The target is a DUF1102 domain-containing protein from Halobacteria.

Target sequence: MDRRRFLASAAIPVGLTTAGCSLAPGRTVTLQAETERQDEGRQNHAYLVYRHNGEEVRVVGFNQGSFPASLNEEFGLGLFIEYDEATTLESFRFDLRAPPTGEPADIYLATPGGDAWPYLTYGRIGGDGSTRIALADAVDSIDETMFLTTRIDPNSAPAEQIAIDFEMELTARNGPTTYRAATTTTFDVETQEDAQATENTTENSSGELSTLR

Starting minibinder: GYKIIMAILMMGGKSIPIPFDKEIIKKEMDEDEAVKFNEEKLKEVLPDYEVKLKGHELDEETNILALLIKLRDKKTGEELPPSNLFVKLKKN

Predicted starting complex, target first:
């Protein structure tokens, strides 16, 4: 599917979609992510910041939980969807593949997100080697940040990147709006040596332009 | 210590409740004991598989213990995709 067609679909008048087929026309908004990266000291974080009309709607994040000596060794990856009181999180899906091509890593779900854990689905999907962690229907309101952790254990291919295919659906608490987000991105994995080099560069660049803060 | 409340095995894209005897849910265990007990329980409920524990983590905010598991079919030698056992604990 063409990425331009997806963006053009977001421009289609509301009356042409199944979202909002109630007696009062529903409003479906497709959110665009602004990506942010924080690589300061021994941190490796990436954020998807979803905005509508300049206002932040939700932040989704990825943080490396440990730094392996090599990209063939096990490491941790945290996944989170920040709580926001203006919206209800209805569903989400993380598809993870490390590396994006080659023999996929074994990916385990180490913490299953608090009260959501009985309703999550987790497992290897299809023939493409991705691992899916999803919640198809949030039975109760989630009144806190959704936080999941994974352990990623590479096989024969070093896990220099993680391909991430993310989706979520939110509903506004103060109106008839449904927000939908779909983002495909990659997360760059750092070794202990990479984290050390970033720390040294940050320390040496005081008084110079820094990357993320 | 901890007491086991319930457990769910996530295997092959399915969630499988793991039953425990009444005597077991009354027994107090520390984290290491709970890990060892549940590894042995998995071997009992999955007799056709070799159970390999790859790691564990206890989330102290939720008291959910995760066992990270690889399963291998004993007859065919086929290794399944990664599996998890999640064990809900109660802290005393």
């Amino acid at each position: 599917m063409d990425r331009r067609r997806f963006l053009a679909s977001a421009a289609i008048p509301v009356g042409l979609t199944t979202a909002g087929c109630s007696l009062a026309p529903g409003r479906t908004v497709t959110l665009q992510a602004e990506t942010e990266r924080q690589d300061e000291g021994r941190q490796n974080h990436a954020y998807l910041v979803y905005r509508h009309n300049g206002e932040e709607v939700r932040v989704v994040g990825f943080n490396q939980g440990s730094f392996p000596a090599s990209l063939n060794e096990e490491f941790g990856l945290g996944l989170f969807i920040e709580y926001d009181e203006a919206t209800t999180l209805e569903s989400f899906r993380f598809d993870l593949r490390a590396p994006p091509t080659g023999e996929p890593a074994d990916i385990y779900l180490a913490t299953p997100g608090g009260d959501a854990w009985p309703y999550l689905t987790y497992g290897r999907i299809g023939g493409d080697g991705s691992t899916r962690i999803a919640l198809a229907d949030a039975v109760d309101s989630i009144d806190e940040t959704m936080f999941l952790t994974t352990r990623i254990d590479p096989n024969s291919a070093p896990a220099e990147q993680i391909a991430i295919d993310f989706e979520m659906e939110l509903t506004a608490r103060n109106g008839p709006t449904t927000y939908r987000a779909a983002t495909t991105t990659t997360f760059d994995v750092e070794t202990q040596e990479d984290a050390q080099a970033t720390e040294n560069t940050t320390e040496n660049s005081s008084g110079e332009l820094s990357t993320l803060r | 210590g901890y007491k086991i409340i319930m457990a769910i095995l996530m295997m092959g894209g399915k969630s499988i409740p793991i039953p425990f005897d009444k005597e077991i849910i009354k027994k107090e265990m520390d984290e290491d004991e709970a890990v060892k007990f549940n590894e042995e329980k998995l071997k009992e409920v999955l007799p056709d598989y070799e159970v390999k524990l790859k790691g564990h983590e206890l989330d102290e905010e939720t008291n959910i213990l995760a066992l990270l598991i690889k399963l291998r079919d004993k007859k065919t030698g086929e290794e399944l995709p990664p599996s998890n056992l999640f064990v809900k604990l109660k802290k005393n």

The structures and binding effects described here are plausible, but they are computed predictions, not measurements.

The first step makes the mutation P81E in a binder loop, where Pro81 rests against the target's Arg124. The variant is predicted to bind worse, and the starting design remains the running best. Glu81 still lies against Arg124 but forms no salt bridge, while the binder's Glu57 and Asp59 lose their packing on the target's Ala110 and Thr111. Proline's rigidity may help hold this loop in place.

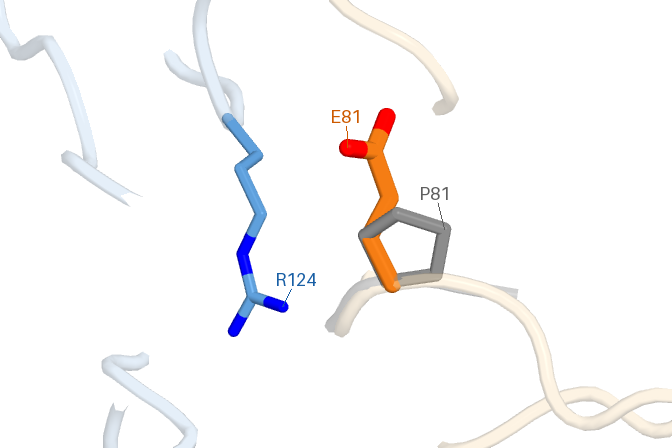
P81E beside the target's Arg124, with the old side chain in gray, the new one in orange and target residues in blue. Only one of the repeated predictions is pictured each time, with dashes for its possible hydrogen bonds; some don't hold up in repeat predictions, and the text doesn't count them.

M10K changes a residue in the binder's first strand, where Met10 packs against the target's Tyr122. Predicted binding is far better, and this becomes the running best. Lys10 keeps the Tyr122 contact and adds hydrogen bonds to the target backbone at Trp117, Pro118 and Leu120. Its carbon chain probably stands in for methionine, while its amino group reaches the carbonyls at the end of a short target helix.

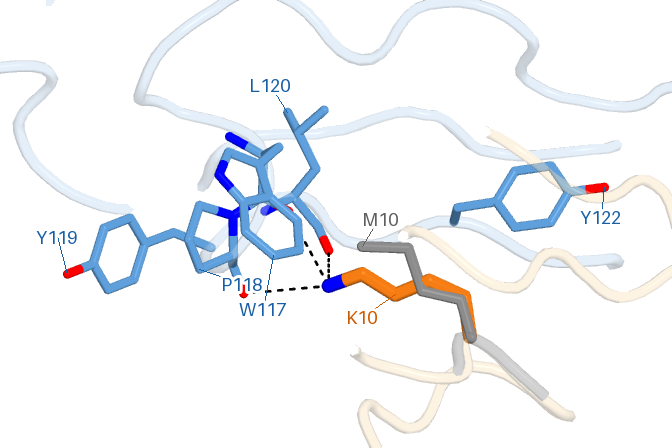
M10K with the target's Trp117, Pro118, Tyr119, Leu120 and Tyr122.

Next comes M6L+A66Y+L68M+P82M. In the running best, Met6 touches the target's Trp117, Ala66 touches Ala110, Leu68 lies on Tyr108 and Arg151, and Pro82 on Asp106 and Tyr108. The combination is predicted to bind far worse and is dropped. It cannot be placed reliably on the target, so its contacts are unknown. A tyrosine may be too large for the space Ala66 occupies, but no single mutation can be blamed.

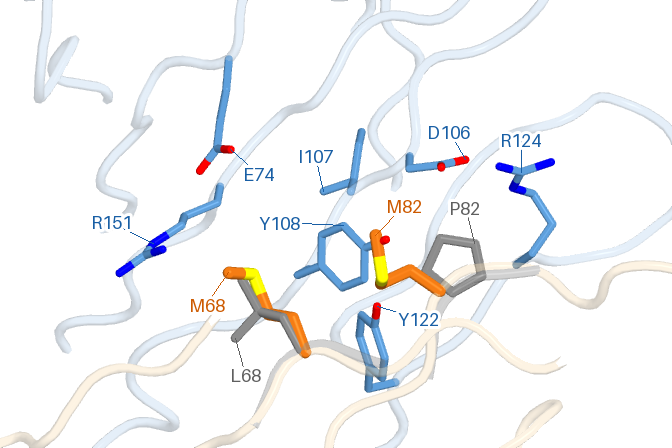
P82M and L68M, laid onto the earlier design's pose, with target residues including Asp106, Tyr108, Tyr122, Arg124 and Arg151.

S15N alters the binder's second strand, where Ser15 only grazes the target's Pro118 and Leu120. The design is predicted to bind better, and Asn15 joins Lys10 in the running best. Asn15 hydrogen-bonds to the backbone of both target residues, and the binder's Gly13 gains a backbone-to-backbone bond with Tyr122, although Lys10 gives up its bond to Pro118. The longer amide side chain seems to reach groups that serine bonds to less readily.

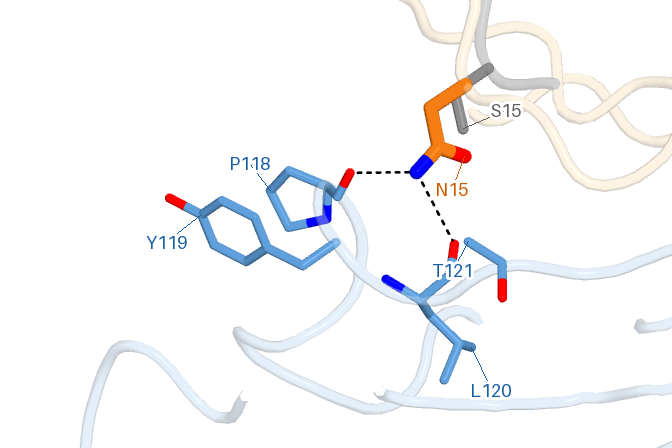
S15N with the target's Pro118, Tyr119, Leu120 and Thr121.

N15H then replaces that asparagine, with its bonds to the target's Pro118 and Leu120. The prediction is for far worse binding, so Asn15 stays. His15 packs on the target's Tyr119 and keeps the Leu120 bond, but the Pro118 bond is gone, as is the one between the binder's Gly13 and Tyr122. The bulkier ring probably disturbs the close fit along this backbone, and contacts gained elsewhere do not compensate.

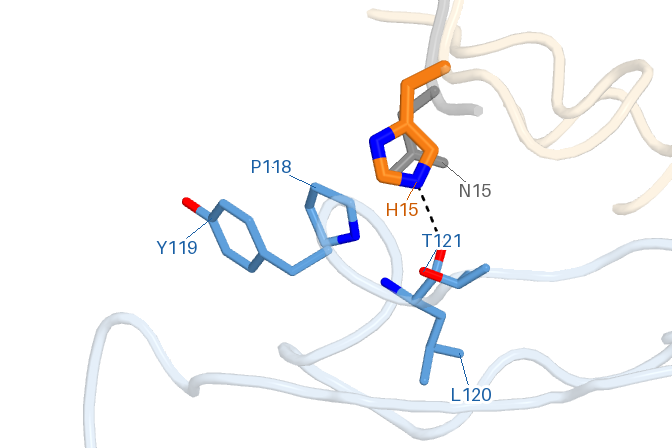
N15H with the target's Pro118, Tyr119, Leu120 and Thr121.

The step K54R+I64F+N84S+F86I spans several binder strands. Lys54 lies on the target's Tyr108, and Ile64 on Pro112 and Trp117. Asn84 bonds to the Leu109 backbone and touches Tyr122, while Phe86 covers Leu109, Thr111, Pro112 and Trp117. Together the mutations are predicted to bind better, and all four are carried forward.

Arg54 and Phe64 keep their predecessors' partners, Ser84 keeps them and adds packing on Leu109, and Ile86 keeps all but Thr111. The binder's Asp59 now hydrogen-bonds to Thr111, and the Pro82 backbone to Tyr122. Moving the aromatic ring from position 86 to 64 may improve the fit around Pro112 and Trp117, though the gain can be credited only to the set.

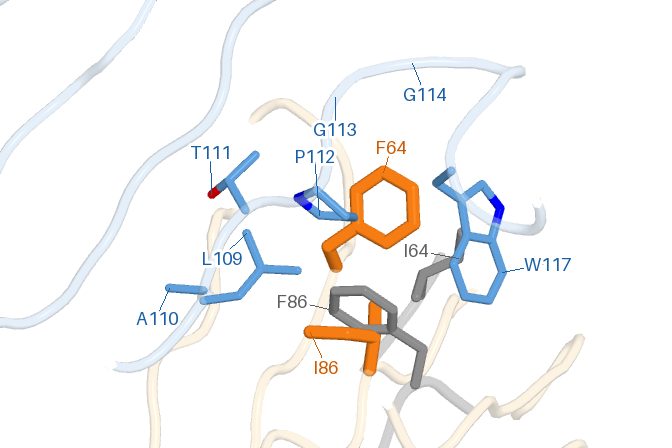
F86I and I64F with the target's Leu109 through Gly114 and Trp117.

In K10L+N15S+F64I+I86L, the binder's Lys10 and Asn15 start out bonded to the target backbone at Trp117, Pro118 and Leu120. Phe64 and Ile86 start on Pro112 and Trp117, with Ile86 also on Leu109. This variant is predicted to bind worse and is set aside. Leu10 keeps only the packing on Tyr122, and Ser15 bonds only to Leu120. Ile64 holds the same partners, but Leu86 loses Leu109. The missing backbone bonds are a likely cause, consistent with the earlier steps at positions 10 and 15, although other contacts also change.

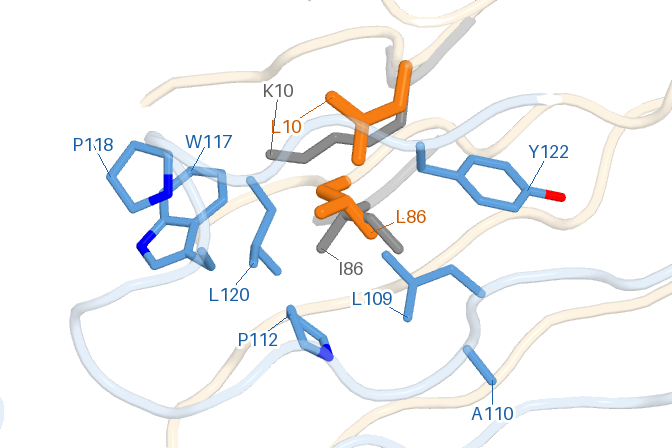
K10L and I86L with target residues including Leu109, Pro112, Trp117, Leu120 and Tyr122.

P82S changes a binder loop proline that packs on the target's Asp106 and Tyr108 and bonds to Tyr122 through its backbone. Predicted binding is about the same, and Pro82 is retained. Ser82 loses the Asp106 contact but adds hydrogen bonds to Tyr122 and the Ile107 backbone. These may merely offset the loss of proline's packing and stiffness.

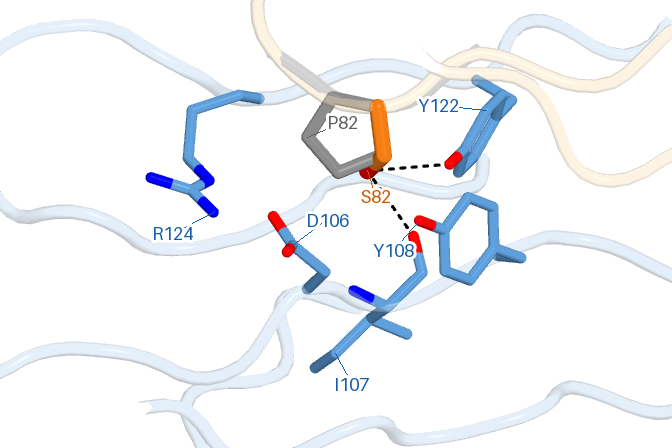
P82S with the target's Asp106, Ile107, Tyr108, Tyr122 and Arg124.

G12D adds a side chain to a binder loop where Gly12 skims the target's Tyr122 and Gly123. It makes little difference to predicted binding and is not kept. Asp12 brushes the same residues and Arg124, without forming a salt bridge. It probably stays mostly in solvent, where its charge contributes little.

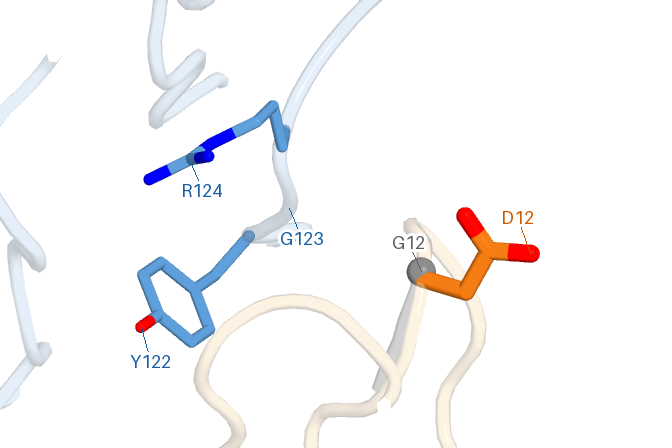
G12D with the target's Tyr122, Gly123 and Arg124.

With D59S, the binder residue in question is Asp59, which hydrogen-bonds to the target's Thr111. The variant is predicted to bind about as well, and the running best stands. Ser59 makes only faint contact with Thr111, which suggests that the bond is worth little more than bonding to water.

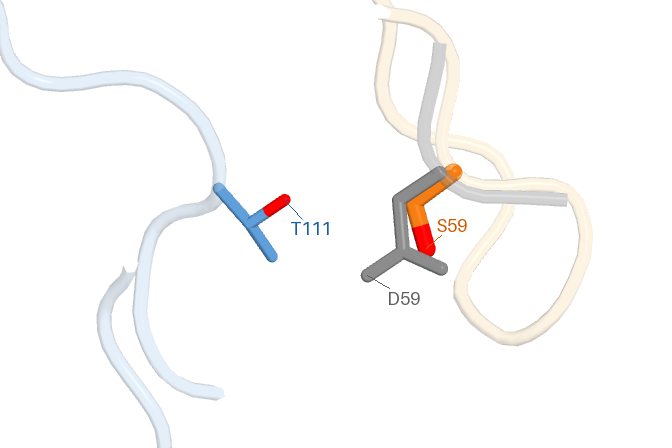
D59S with the target's Thr111.

S83D affects the binder's fifth strand, where Ser83 has only slight contact with the target's Tyr108 and Tyr122. The design is predicted to bind far worse, and Ser83 stays. Asp83 still grazes Tyr108, and the contacts do not explain so large a drop. One possibility is that aspartate, a poor strand former, unsettles the stretch carrying the binder's Pro82 and Ser84.

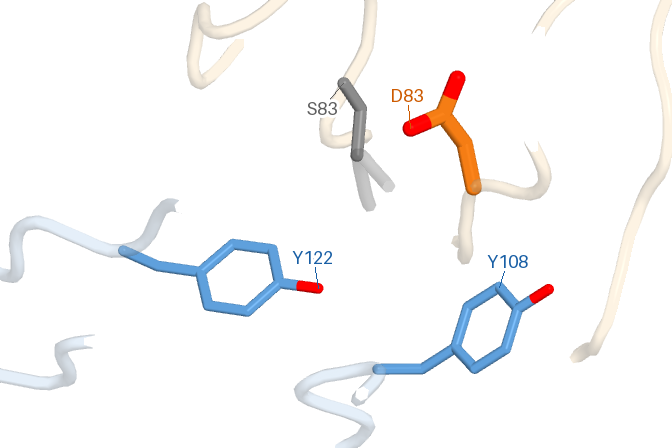
S83D with the target's Tyr108 and Tyr122.

R54K+F64I+L68F+I86Q revisits the binder's sheet. Arg54 lies on the target's Tyr108, Leu68 on Tyr108 and Arg151, Phe64 on Pro112 and Trp117, and Ile86 on those two and Leu109. Predicted binding is essentially unchanged, so none of the mutations is adopted.

Lys54 stays on Tyr108, Ile64 loses Pro112, and Phe68 adds Ala110. Gln86 trades the Leu109 contact for a hydrogen bond to the Ala110 backbone. The binder also loses the Glu57 salt bridge to Arg151 and the Pro82 bond to Tyr122. Gains and losses may cancel, or this face may simply tolerate varied side chains.

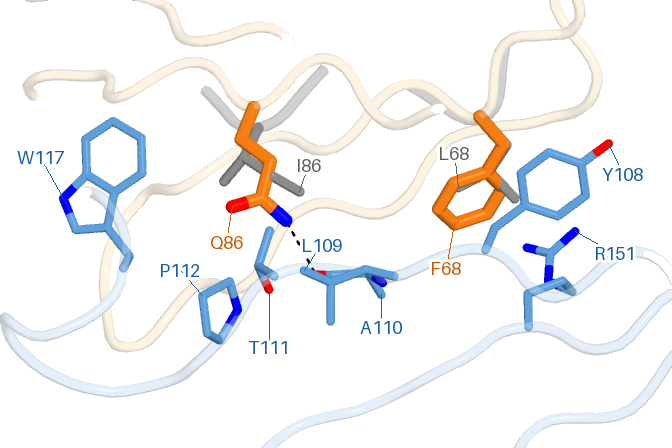
I86Q and L68F with the target's Tyr108 through Pro112, Trp117 and Arg151.

I8V shortens the binder's Ile8, which packs on the target's Trp117 and Pro118. No real change in binding is predicted, and Ile8 remains. Val8 touches only Trp117, but the binder's Met6 picks up Pro118 and may make up the difference.

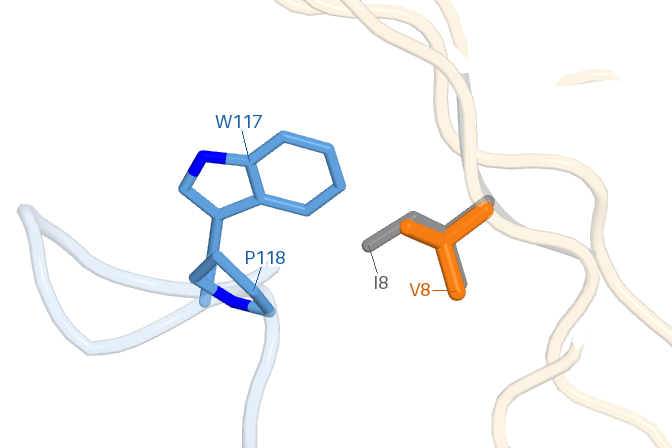
I8V with the target's Trp117 and Pro118.

G12M returns to the binder glycine at the fringe of the target's Tyr122 and Gly123. Predicted binding again holds level, and Gly12 is kept. Met12 hardly touches either residue. As with aspartate, the side chain seems to find nothing to engage.

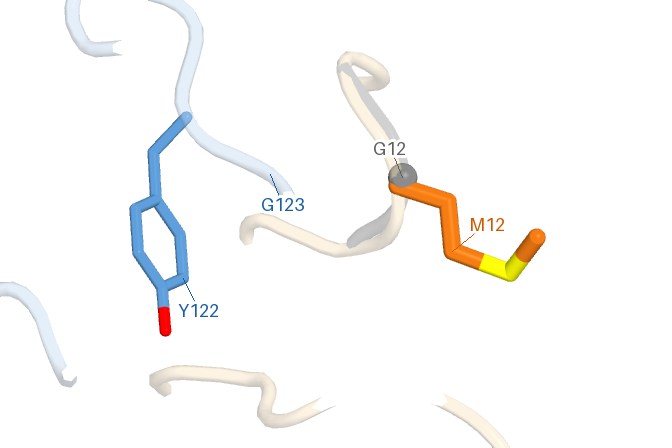
G12M with the target's Tyr122 and Gly123.

K70L replaces the binder's Lys70, which forms a salt bridge with the target's Asp106. The variant is predicted to bind much as before and is not taken forward. Leu70 only brushes Asp106 and Tyr108, while the binder's Arg54 gains a salt bridge with Asp153. Either the original pair contributes little or the new one compensates.

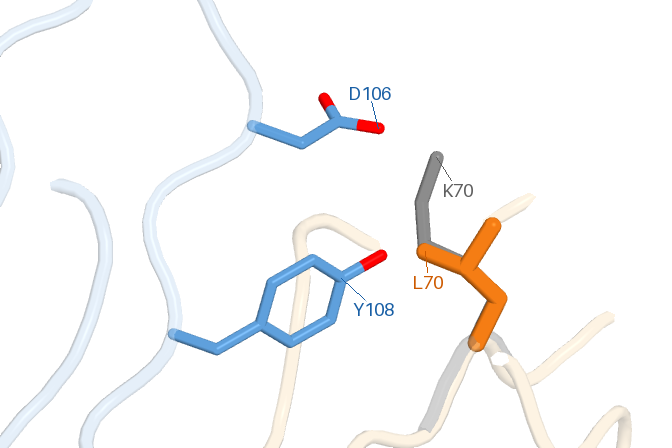
K70L with the target's Asp106 and Tyr108.

K10R swaps one positive side chain for another where the binder's Lys10 packs on the target's Tyr122 and bonds to the backbone of Trp117 and Leu120. Binding is predicted to be far worse, and Lys10 stays. Arg10 keeps the Trp117 bond and packs on Leu109, Leu120 and Tyr122, but loses the Leu120 bond. The binder's Ser84 also loses its packing on Leu109 and Tyr122. The broad guanidinium group probably crowds a site that suits lysine's compact tip, so charge alone is not enough.

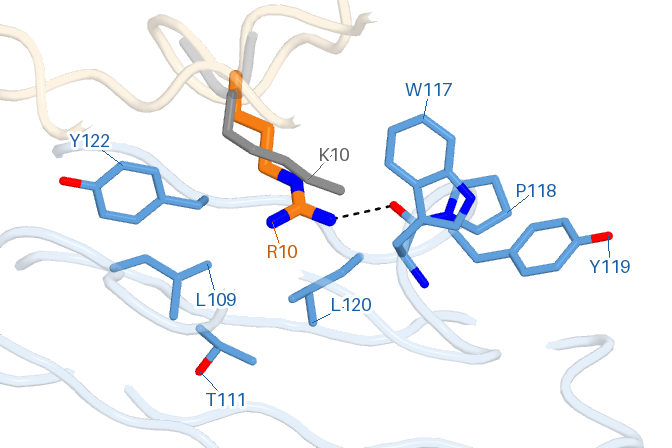
K10R with target residues including Leu109, Trp117, Pro118, Leu120 and Tyr122.

The best design overall carries M10K+S15N+K54R+I64F+N84S+F86I. It is predicted to bind far better than the start, with a confidently modelled interface.

Final sequence: GYKIIMAILKMGGKNIPIPFDKEIIKKEMDEDEAVKFNEEKLKEVLPDYEVKLRGHELDEETNFLALLIKLRDKKTGEELPPSSLIVKLKKN

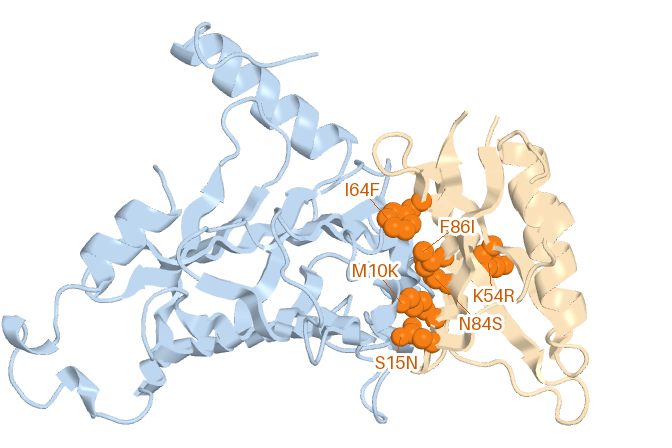
The final complex, with the target in pale blue, the binder in pale orange and the side chains that differ from the start as orange spheres.

Above all, the predictions favor a binder that hydrogen-bonds to the target backbone from Trp117 to Tyr122. Lysine at binder position 10 and asparagine at 15 do this best among the residues tried, accompanied by a backbone bond from Gly13. Their shapes appear to matter, since the similar but bulkier Arg10 and His15 are each predicted to bind far worse.

Around those bonds, the favored design covers the target's Leu109, Pro112, Trp117 and Pro118 with nonpolar side chains at binder positions 6, 8, 64 and 86. Ser84 bonds to the Leu109 backbone, Ala66 sits on Ala110, and Arg54, Leu68 and Pro82 lie on Tyr108. This packing allows some variation, and the side chain at position 12 and the polar contacts of Asp59 and Lys70 appear to matter little.

The predictions argue against glutamate at binder position 81, aspartate at 83 and the combination M6L+A66Y+L68M+P82M. A salt bridge from position 54 to the target's Asp153 is a poor guide, because it appears in variants whose predicted binding is unchanged or worse.